Substitutions in a nanobody designed against S-adenosylmethionine decarboxylase proenzyme

The starting nanobody sat against a helix and neighbouring strand of its target, S-adenosylmethionine decarboxylase proenzyme from the TACK group, with contacts from all three CDRs and the framework. All structures and binding outcomes here came from computation, not measurement.

Target: MGVELGRHLILEIQGCDPEKLAKAEEIERLLVEAARKSQLTIMGVKTHYFNPGATSMVIIGESHLSIHTWPEYGYAAVDIFVCRGKDPWKACKVIIEALKPEKVRALEIKRGVDTLIVEDVPSFFEKLSELERNEEVKRSIRES

Starting design: EVQLVESGGGLVQAGGSLRLSCVASGIDVEKVSMAWYRQPPGNERDWVATIINDKTYYADSVKGRFTVSRDNAKNTLYLQMNSLEPEDTATYYCWDDFNGIWGQGTLVTVSS

Co-folded model of the target and the binder:
């Protein structure tokens, strides 16, 4: 029996406003915000500007977040890899709300020793809405 | 041993200003990623502001009103809070990413 050590979302983000993808400083800010709102620690941040587009990576105590943008195609490639017990969908939600893409394709990968489970996310926006409703219910129960 | 001690909280009227301090010992504030969080009464701790390599980052709710900075000679992190609103009422915490350490917090109450 294998040991699950991490959860990895790979996102293909399409149909974004090119202006939202073009400025390296704004892309870096977005990743920092995503890490913070997911209650992740930040160990380092590195960003490189390509004109057009940027690559930004945040090294977190739990693994990493990364994004590379192609503004000319309205496209971004995103990695969200977090340790077992952390939820990569929290950072995903922050990124999607900021970039407001028309289309997202995603894979969720569970990784570890003798463990590699790849799951399609066939209805991405429906999945995201479901996760948001579940968080609202959990907060409502805790507050009552 | 690493310690973070927040101060500067208090009661202030809406529209007012306060400056919070976080005095660090056992680390150099210059060399680490640090942040301010806040916990409103009865709610979860929310991110407020971060400083990394002299770049600053803010939650949307405080952008333009709050400024994070540091004084390396005093080994102190600051949060300047302007145009305070009742919704800013919370216990404010200093956070050190490198060691995973919270301060004890300082209470800010904004009256209407």
């Amino acid at each position: 029996m294998g040991v699950e050590l991490g959860r990895h979302l790979i996102l293909e983000i399409q149909g974004c406003d090119p202006e939202k993808l073009a400025k390296a400083e704004e892309i870096e800010r977005l990743l920092v915000e995503a890490a913070r709102k997911s209650q992740l620690t930040i160990m380092g941040v590195k960003t490189h500007y390509f004109n057009p587009g940027a690559t930004s990576m945040v090294i977190i105590g739990e693994s990493h977040l990364s994004i590379h943008t192609w503004p000319e195609y309205g496209y971004a490639a995103v990695d969200i890899f977090v340790c077992r017990g952390k939820d990569p969908w929290k950072a995903c939600k922050v990124i999607i709300e900021a970039l407001k893409p028309e289309k997202v394709r995603a894979l969720e990968i569970k990784r570890g020793v003798d463990t590699l489970i790849v799951e399609d996310v066939p209805s991405f926006f429906e999945k995201l809405s479901e996760l948001e409703r579940n968080e609202e219910v959990k907060r409502s129960i805790r507050e009552s | 041993e690493v310690q973070l001690v927040e101060s500067g909280g208090g009661l202030v009227q809406a529209g007012g200003s306060l400056r919070l301090s976080c005095v660090a010992s056992g680390i150099d504030v210059e060399k680490v990623s640090m942040a301010w969080y806040r916990q409103p009464p009865g709610n979860e701790r929310d991110w407020v502001a971060t400083i990394i390599n002299d770049k600053t980052y803010y939650a949307d709710s405080v952008k333009g009103r709050f400024t994070v900075s540091r004084d390396n000679a005093k080994n102190t992190l600051y949060l300047q809070m302007n145009s305070l609103e009742p919704e800013d009422t919370a216990t404010y915490y200093c956070w050190d990413d490198f060691n995973g350490i919270w301060g004890q917090g300082t209470l800010v109450t904004v009256s209407s």

Residues are numbered sequentially along each chain, without an antibody numbering scheme. Each trial modified the template, the best design up to that point, and was compared with it.

1. The binder was changed from T to H at position 50 (CDR2) and D to K at position 97 (CDR3). T50 had hydrogen-bonded to and packed against target R36, while D97 formed a salt bridge with that arginine and hydrogen-bonded to the backbone of target I42. The pair was predicted to impair binding severely, and no reliable pose emerged. Lysine would put a positive charge beside the arginine, although histidine's bulk may also have mattered.

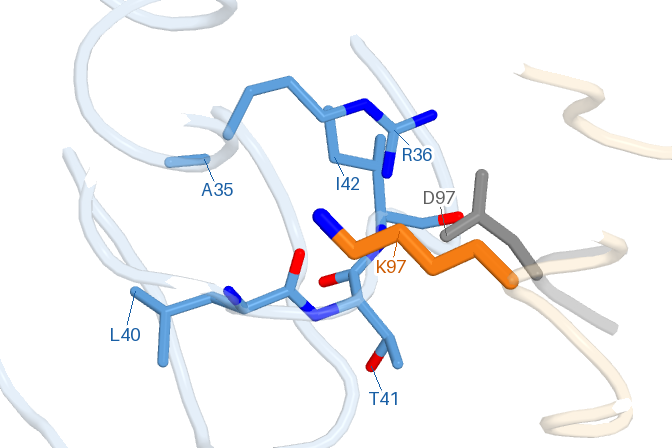
D to K at position 97, overlaid on the template pose near target R36, T41 and I42, with the old side chain gray, the new one orange and target residues blue. In every panel, a dashed line is a polar contact in that particular model; the discussion ignores those that don't recur across predictions.

2. The same two partners of target R36 were replaced, T to I at position 50 and D to G at position 97. This variant was predicted to bind far worse and could not be placed with confidence. Neither new side chain can hydrogen-bond to arginine, a likely explanation.

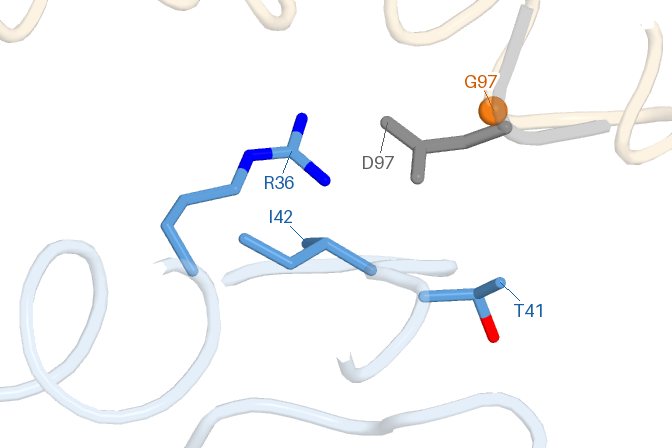
D to G at position 97, overlaid on the template pose near target R36, T41 and I42.

3. S to L at position 33 (CDR1) accompanied D to F at position 97. Both original residues had made polar contacts with target R36. A large predicted loss followed, with no dependable pose. Two bulky hydrophobic groups probably suited the charged arginine poorly.

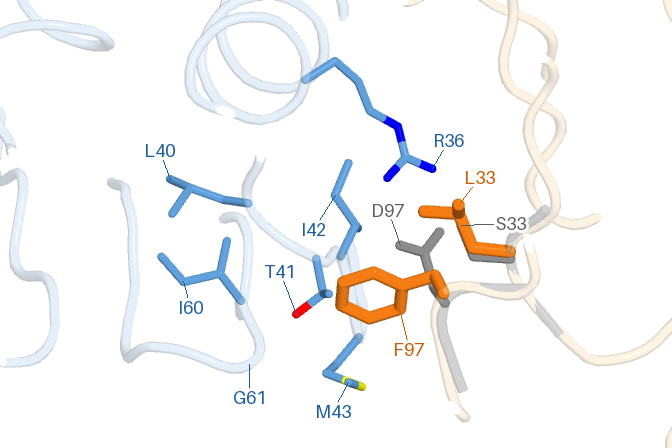
S to L at position 33 and D to F at position 97, overlaid on the template pose near target R36 and I42.

4. This trial combined S to T at position 33 with Y to K at position 57 (CDR2). S33 had hydrogen-bonded to target R36, and Y57 had hydrogen-bonded to target E28 while lying against E28, R29 and V32. The substitutions were predicted to destabilize the complex greatly, leaving its geometry uncertain. Losing the ring's broad contact surface or adding bulk at position 33 could have been responsible.

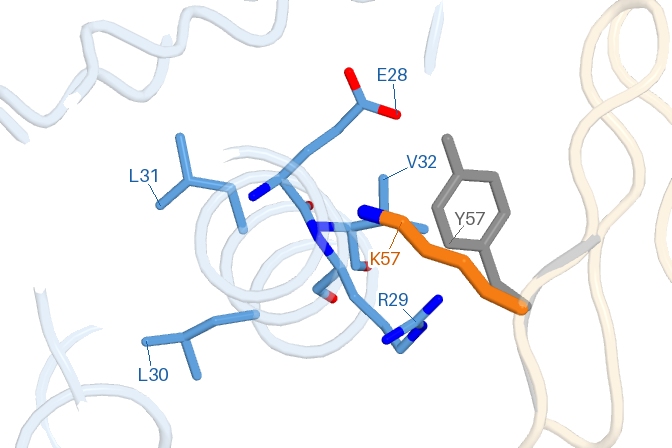
Y to K at position 57, overlaid on the template pose near target E28, R29 and V32.

5. S to D at position 33 was paired with I to E at position 52 (CDR2). The serine had bonded to target R36, and the isoleucine had rested on target I42 and V45. The variant was predicted to bind much worse and had no credible pose. Aspartate might seem to complement arginine, but it needs more room than serine, and glutamate would bring charge onto a hydrophobic patch.

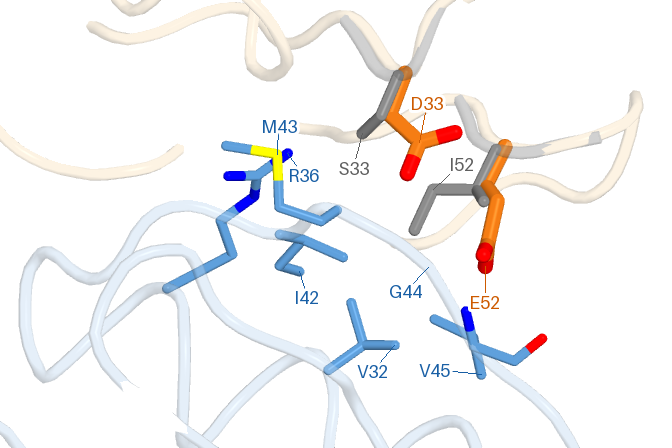
I to E at position 52 and S to D at position 33, overlaid on the template pose near target R36, I42 and V45.

6. Two glycines were introduced, S to G at position 33 and D to G at position 54 (CDR2). S33 had hydrogen-bonded to target R36, whereas D54 had no persistent contact. Together they were predicted to improve binding, and the variant became the template. Neither glycine held a steady contact. Binder Y37 gained a hydrogen bond to the backbone of target R36, while binder I52 lost touch with target V45. Extra room or flexibility may have let the nanobody settle differently.

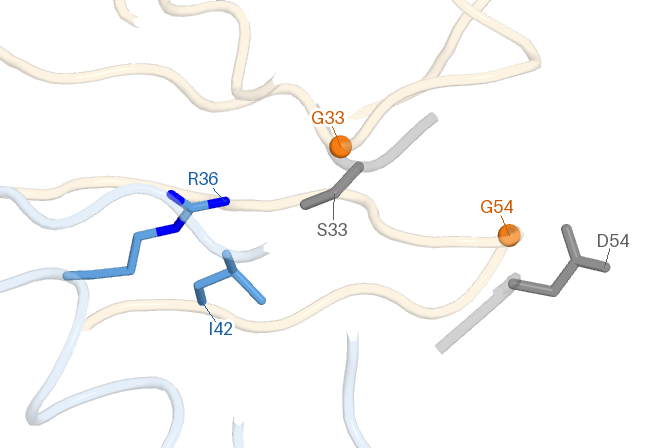
S to G at position 33 and D to G at position 54, with target R36 and I42.

7. T to P at position 50 replaced the residue that bonded to and packed against target R36. This single substitution was predicted to impair binding sharply, and the pose became unreliable. Proline lacks the hydroxyl and may also have distorted the binder's strand.

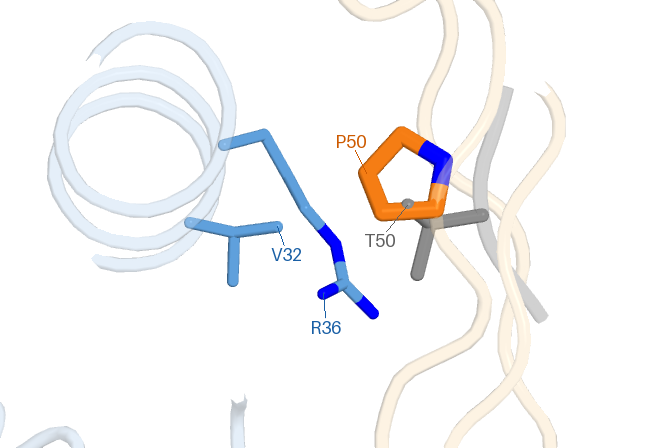
T to P at position 50, overlaid on the template pose near target V32 and R36.

8. T to I at position 50 was tested with Y to L at position 57. The threonine had hydrogen-bonded to target R36, and the tyrosine to target E28 while covering R29 and V32. The predicted loss was large, with no convincing pose. Both replacements could still pack, but neither had a hydroxyl, suggesting that hydrophobic contact was insufficient here.

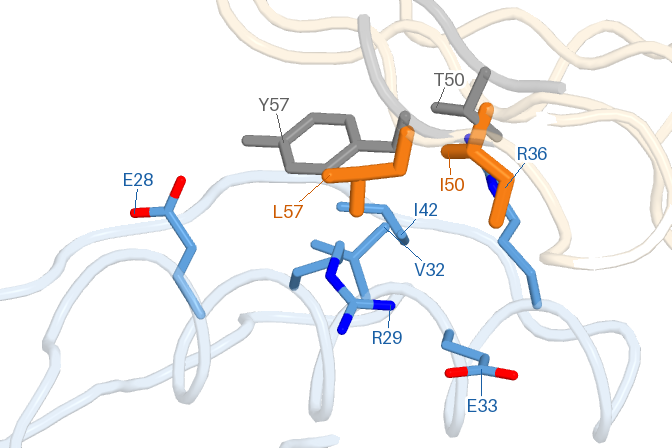
Y to L at position 57 and T to I at position 50, overlaid on the template pose near target E28, V32 and R36.

9. The substitutions were T to L at position 50 and D to S at position 97. Both old residues had engaged target R36, and D97 also touched target T41 and I42. The variant was predicted to bind far worse, and its placement was unresolved. Serine is polar but cannot form a salt bridge, and leucine offers no hydrogen bond, so the arginine was probably left poorly matched.

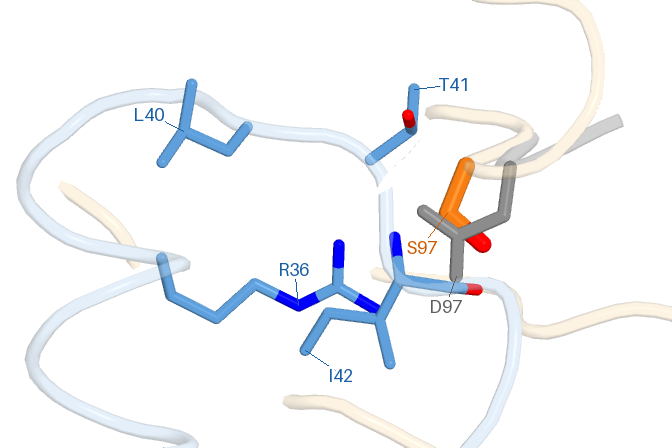
D to S at position 97, overlaid on the template pose near target R36, T41 and I42.

10. I to L at position 52 came with G to V at position 100 (CDR3). I52 had packed against target I42, and G100 had grazed target T41. The pair was predicted to destabilize the complex markedly, and no trustworthy pose remained. Leucine's different branching or valine's restriction of the loop may have spoiled the fit.

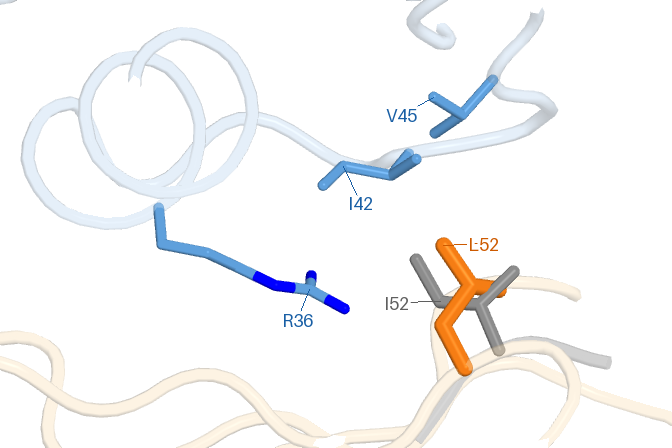
I to L at position 52, with target R36, I42 and V45.

11. G to L at position 100 replaced only the glycine that brushed target T41. The result was a large predicted loss. Leucine packed against T41, but binder Y37 lost its hydrogen bond to the backbone of target R36. A side chain here may have shifted the interface, costing more than the new contact provided.

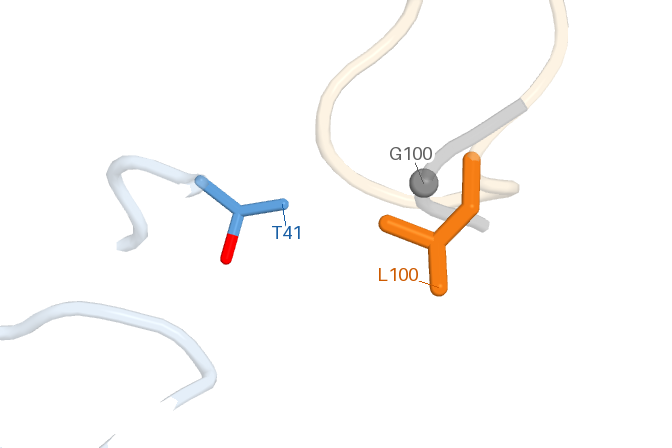
G to L at position 100, with target T41.

12. F to H at position 98 and N to S at position 99 altered two CDR3 residues without lasting target contacts. The variant was predicted to bind better and was adopted as the template. H98 lightly touched target M43, and S99 made no regular contact. These contacts did little to explain the gain, which could not be assigned to either substitution.

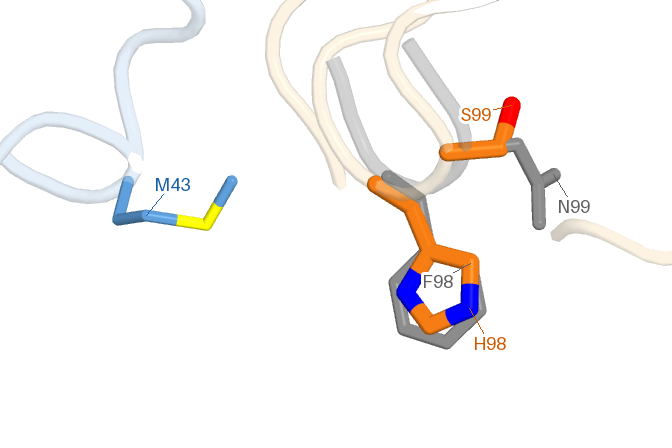
F to H at position 98 and N to S at position 99, with target M43.

13. CDR1 received G to D at position 33 and A to K at position 35. G33 had just reached target R36, and A35 had packed against it. The pair was predicted to impair binding heavily, with no well-defined pose. Larger residues probably crowded the arginine, and lysine would also repel it.

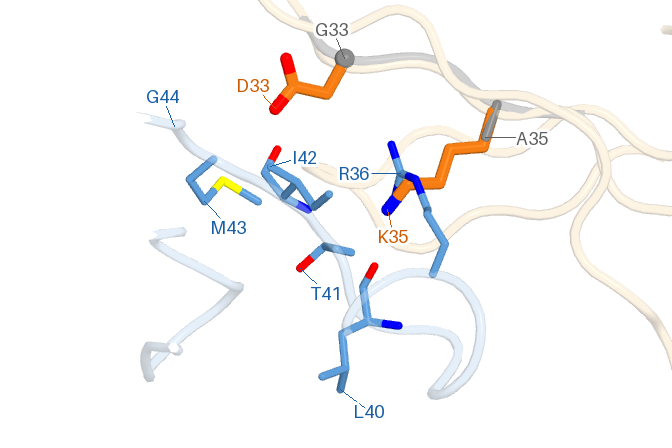
A to K at position 35 and G to D at position 33, overlaid on the template pose near target R36 and I42.

14. A to L at position 59 (CDR2) enlarged a residue that had no consistent target contact. It was predicted to stabilize the complex and was carried into the template. L59 only skimmed target K37. Elsewhere, binder E44 gained a salt bridge with target R139, and binder W95 and W102 packed against target Q39. A backbone hydrogen bond from binder R45 to Q39 disappeared, as did a salt bridge between binder K55 and target E25. The benefit may therefore have come from a shift in seating.

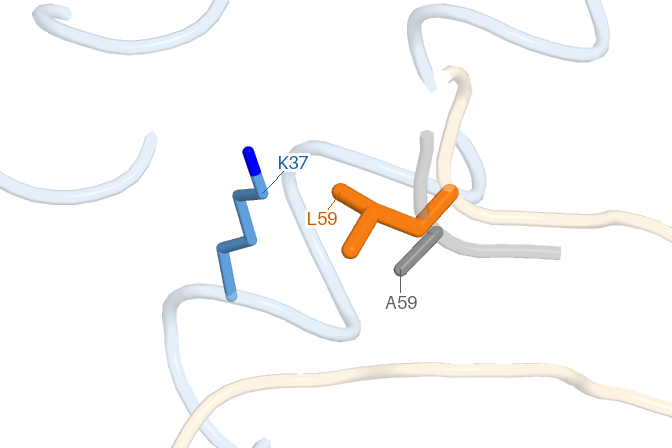
A to L at position 59, with target K37.

15. G to F at position 33 was combined with L to T at position 59. The old residues had lightly contacted target R36 and K37, respectively. The variant was predicted to bind much worse and lacked a reliable pose. The ring may not have fitted beside R36, though removing the leucine could also have contributed.

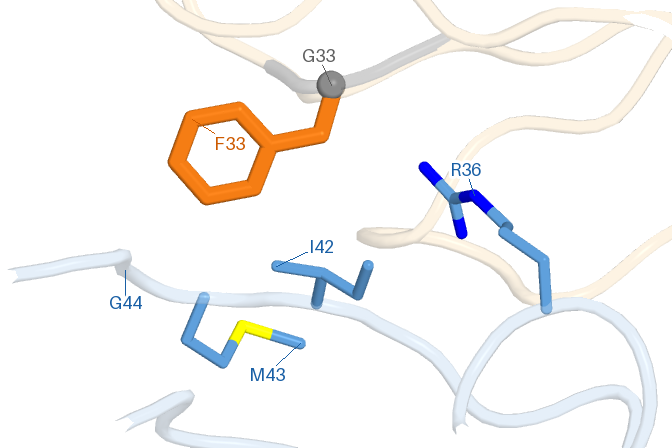
G to F at position 33, overlaid on the template pose near target R36 and I42.

16. M to G at position 34 (CDR1) replaced a residue in marginal contact with target R36. This was predicted to impair binding. Glycine kept that marginal contact, and binder T50 gained packing against R36, so the contacts did not explain the loss. This methionine usually points into a nanobody's core, and removing it may have loosened CDR1.

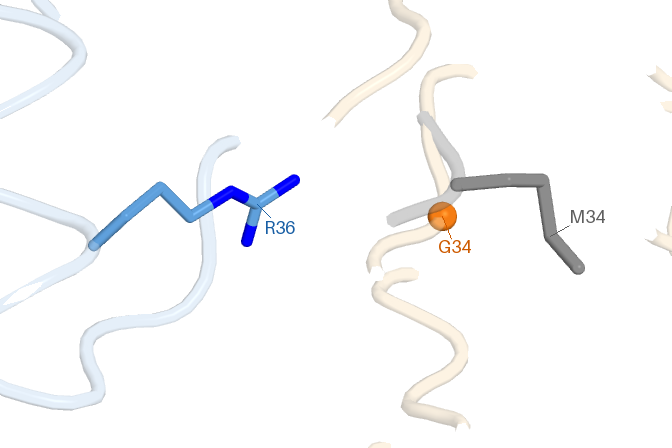
M to G at position 34, with target R36.

17. I to Q at position 52 was made alongside D to Y at position 97. I52 had rested on target I42, while D97 had paired with target R36 and contacted T41 and I42. A large predicted loss resulted, and the nanobody could not be positioned confidently. Removing the charge partner of R36 and making the contact with I42 polar were both plausible causes.

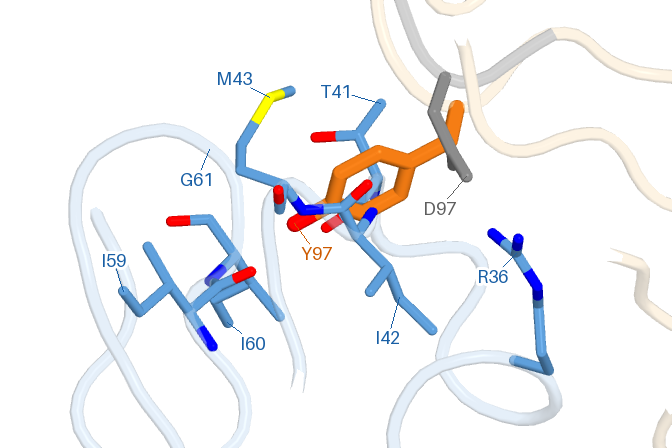
D to Y at position 97, overlaid on the template pose near target R36, T41 and I42.

The best design was the template from trial 14, carrying G33, G54, L59, H98 and S99. It was predicted to bind far better than the starting design, with a confidently modelled interface.

Final design: EVQLVESGGGLVQAGGSLRLSCVASGIDVEKVGMAWYRQPPGNERDWVATIINGKTYYLDSVKGRFTVSRDNAKNTLYLQMNSLEPEDTATYYCWDDHSGIWGQGTLVTVSS

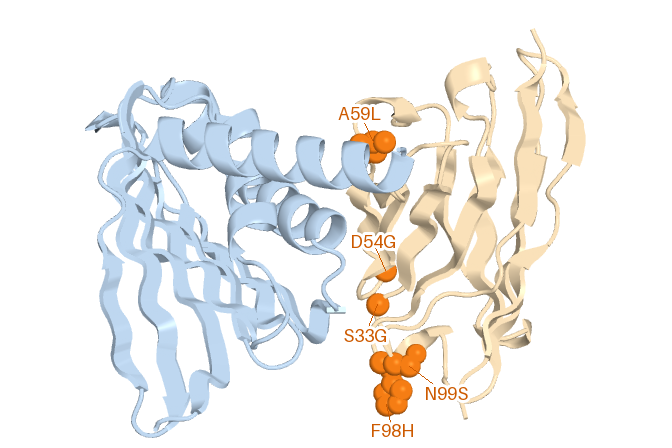
The final complex, with the target pale blue, the binder pale orange and side chains that differ from the start as orange spheres.

The predictions favored a binder built around target R36, with an acidic side chain at position 97, a small hydroxyl-bearing one at 50, and packing from A35, Y37 and W47. Binder Y57 supplied a ring and hydroxyl for target E28, R29 and V32, and binder I52 a hydrophobic contact for target I42. Binder E44, K55 and D60 paired with target R139, E28 and R29, respectively, while binder W95 and W102 covered target Q39.

The predicted gains came from substitutions with little direct contact, including leucine at position 59. The predictions favored retaining D97, T50, Y57, I52 and M34, and avoiding bulk at positions 33, 35 and 100 or positive charge beside target R36. Most of these preferences rested on paired substitutions, and only the losses at positions 34, 50 and 100 were isolated.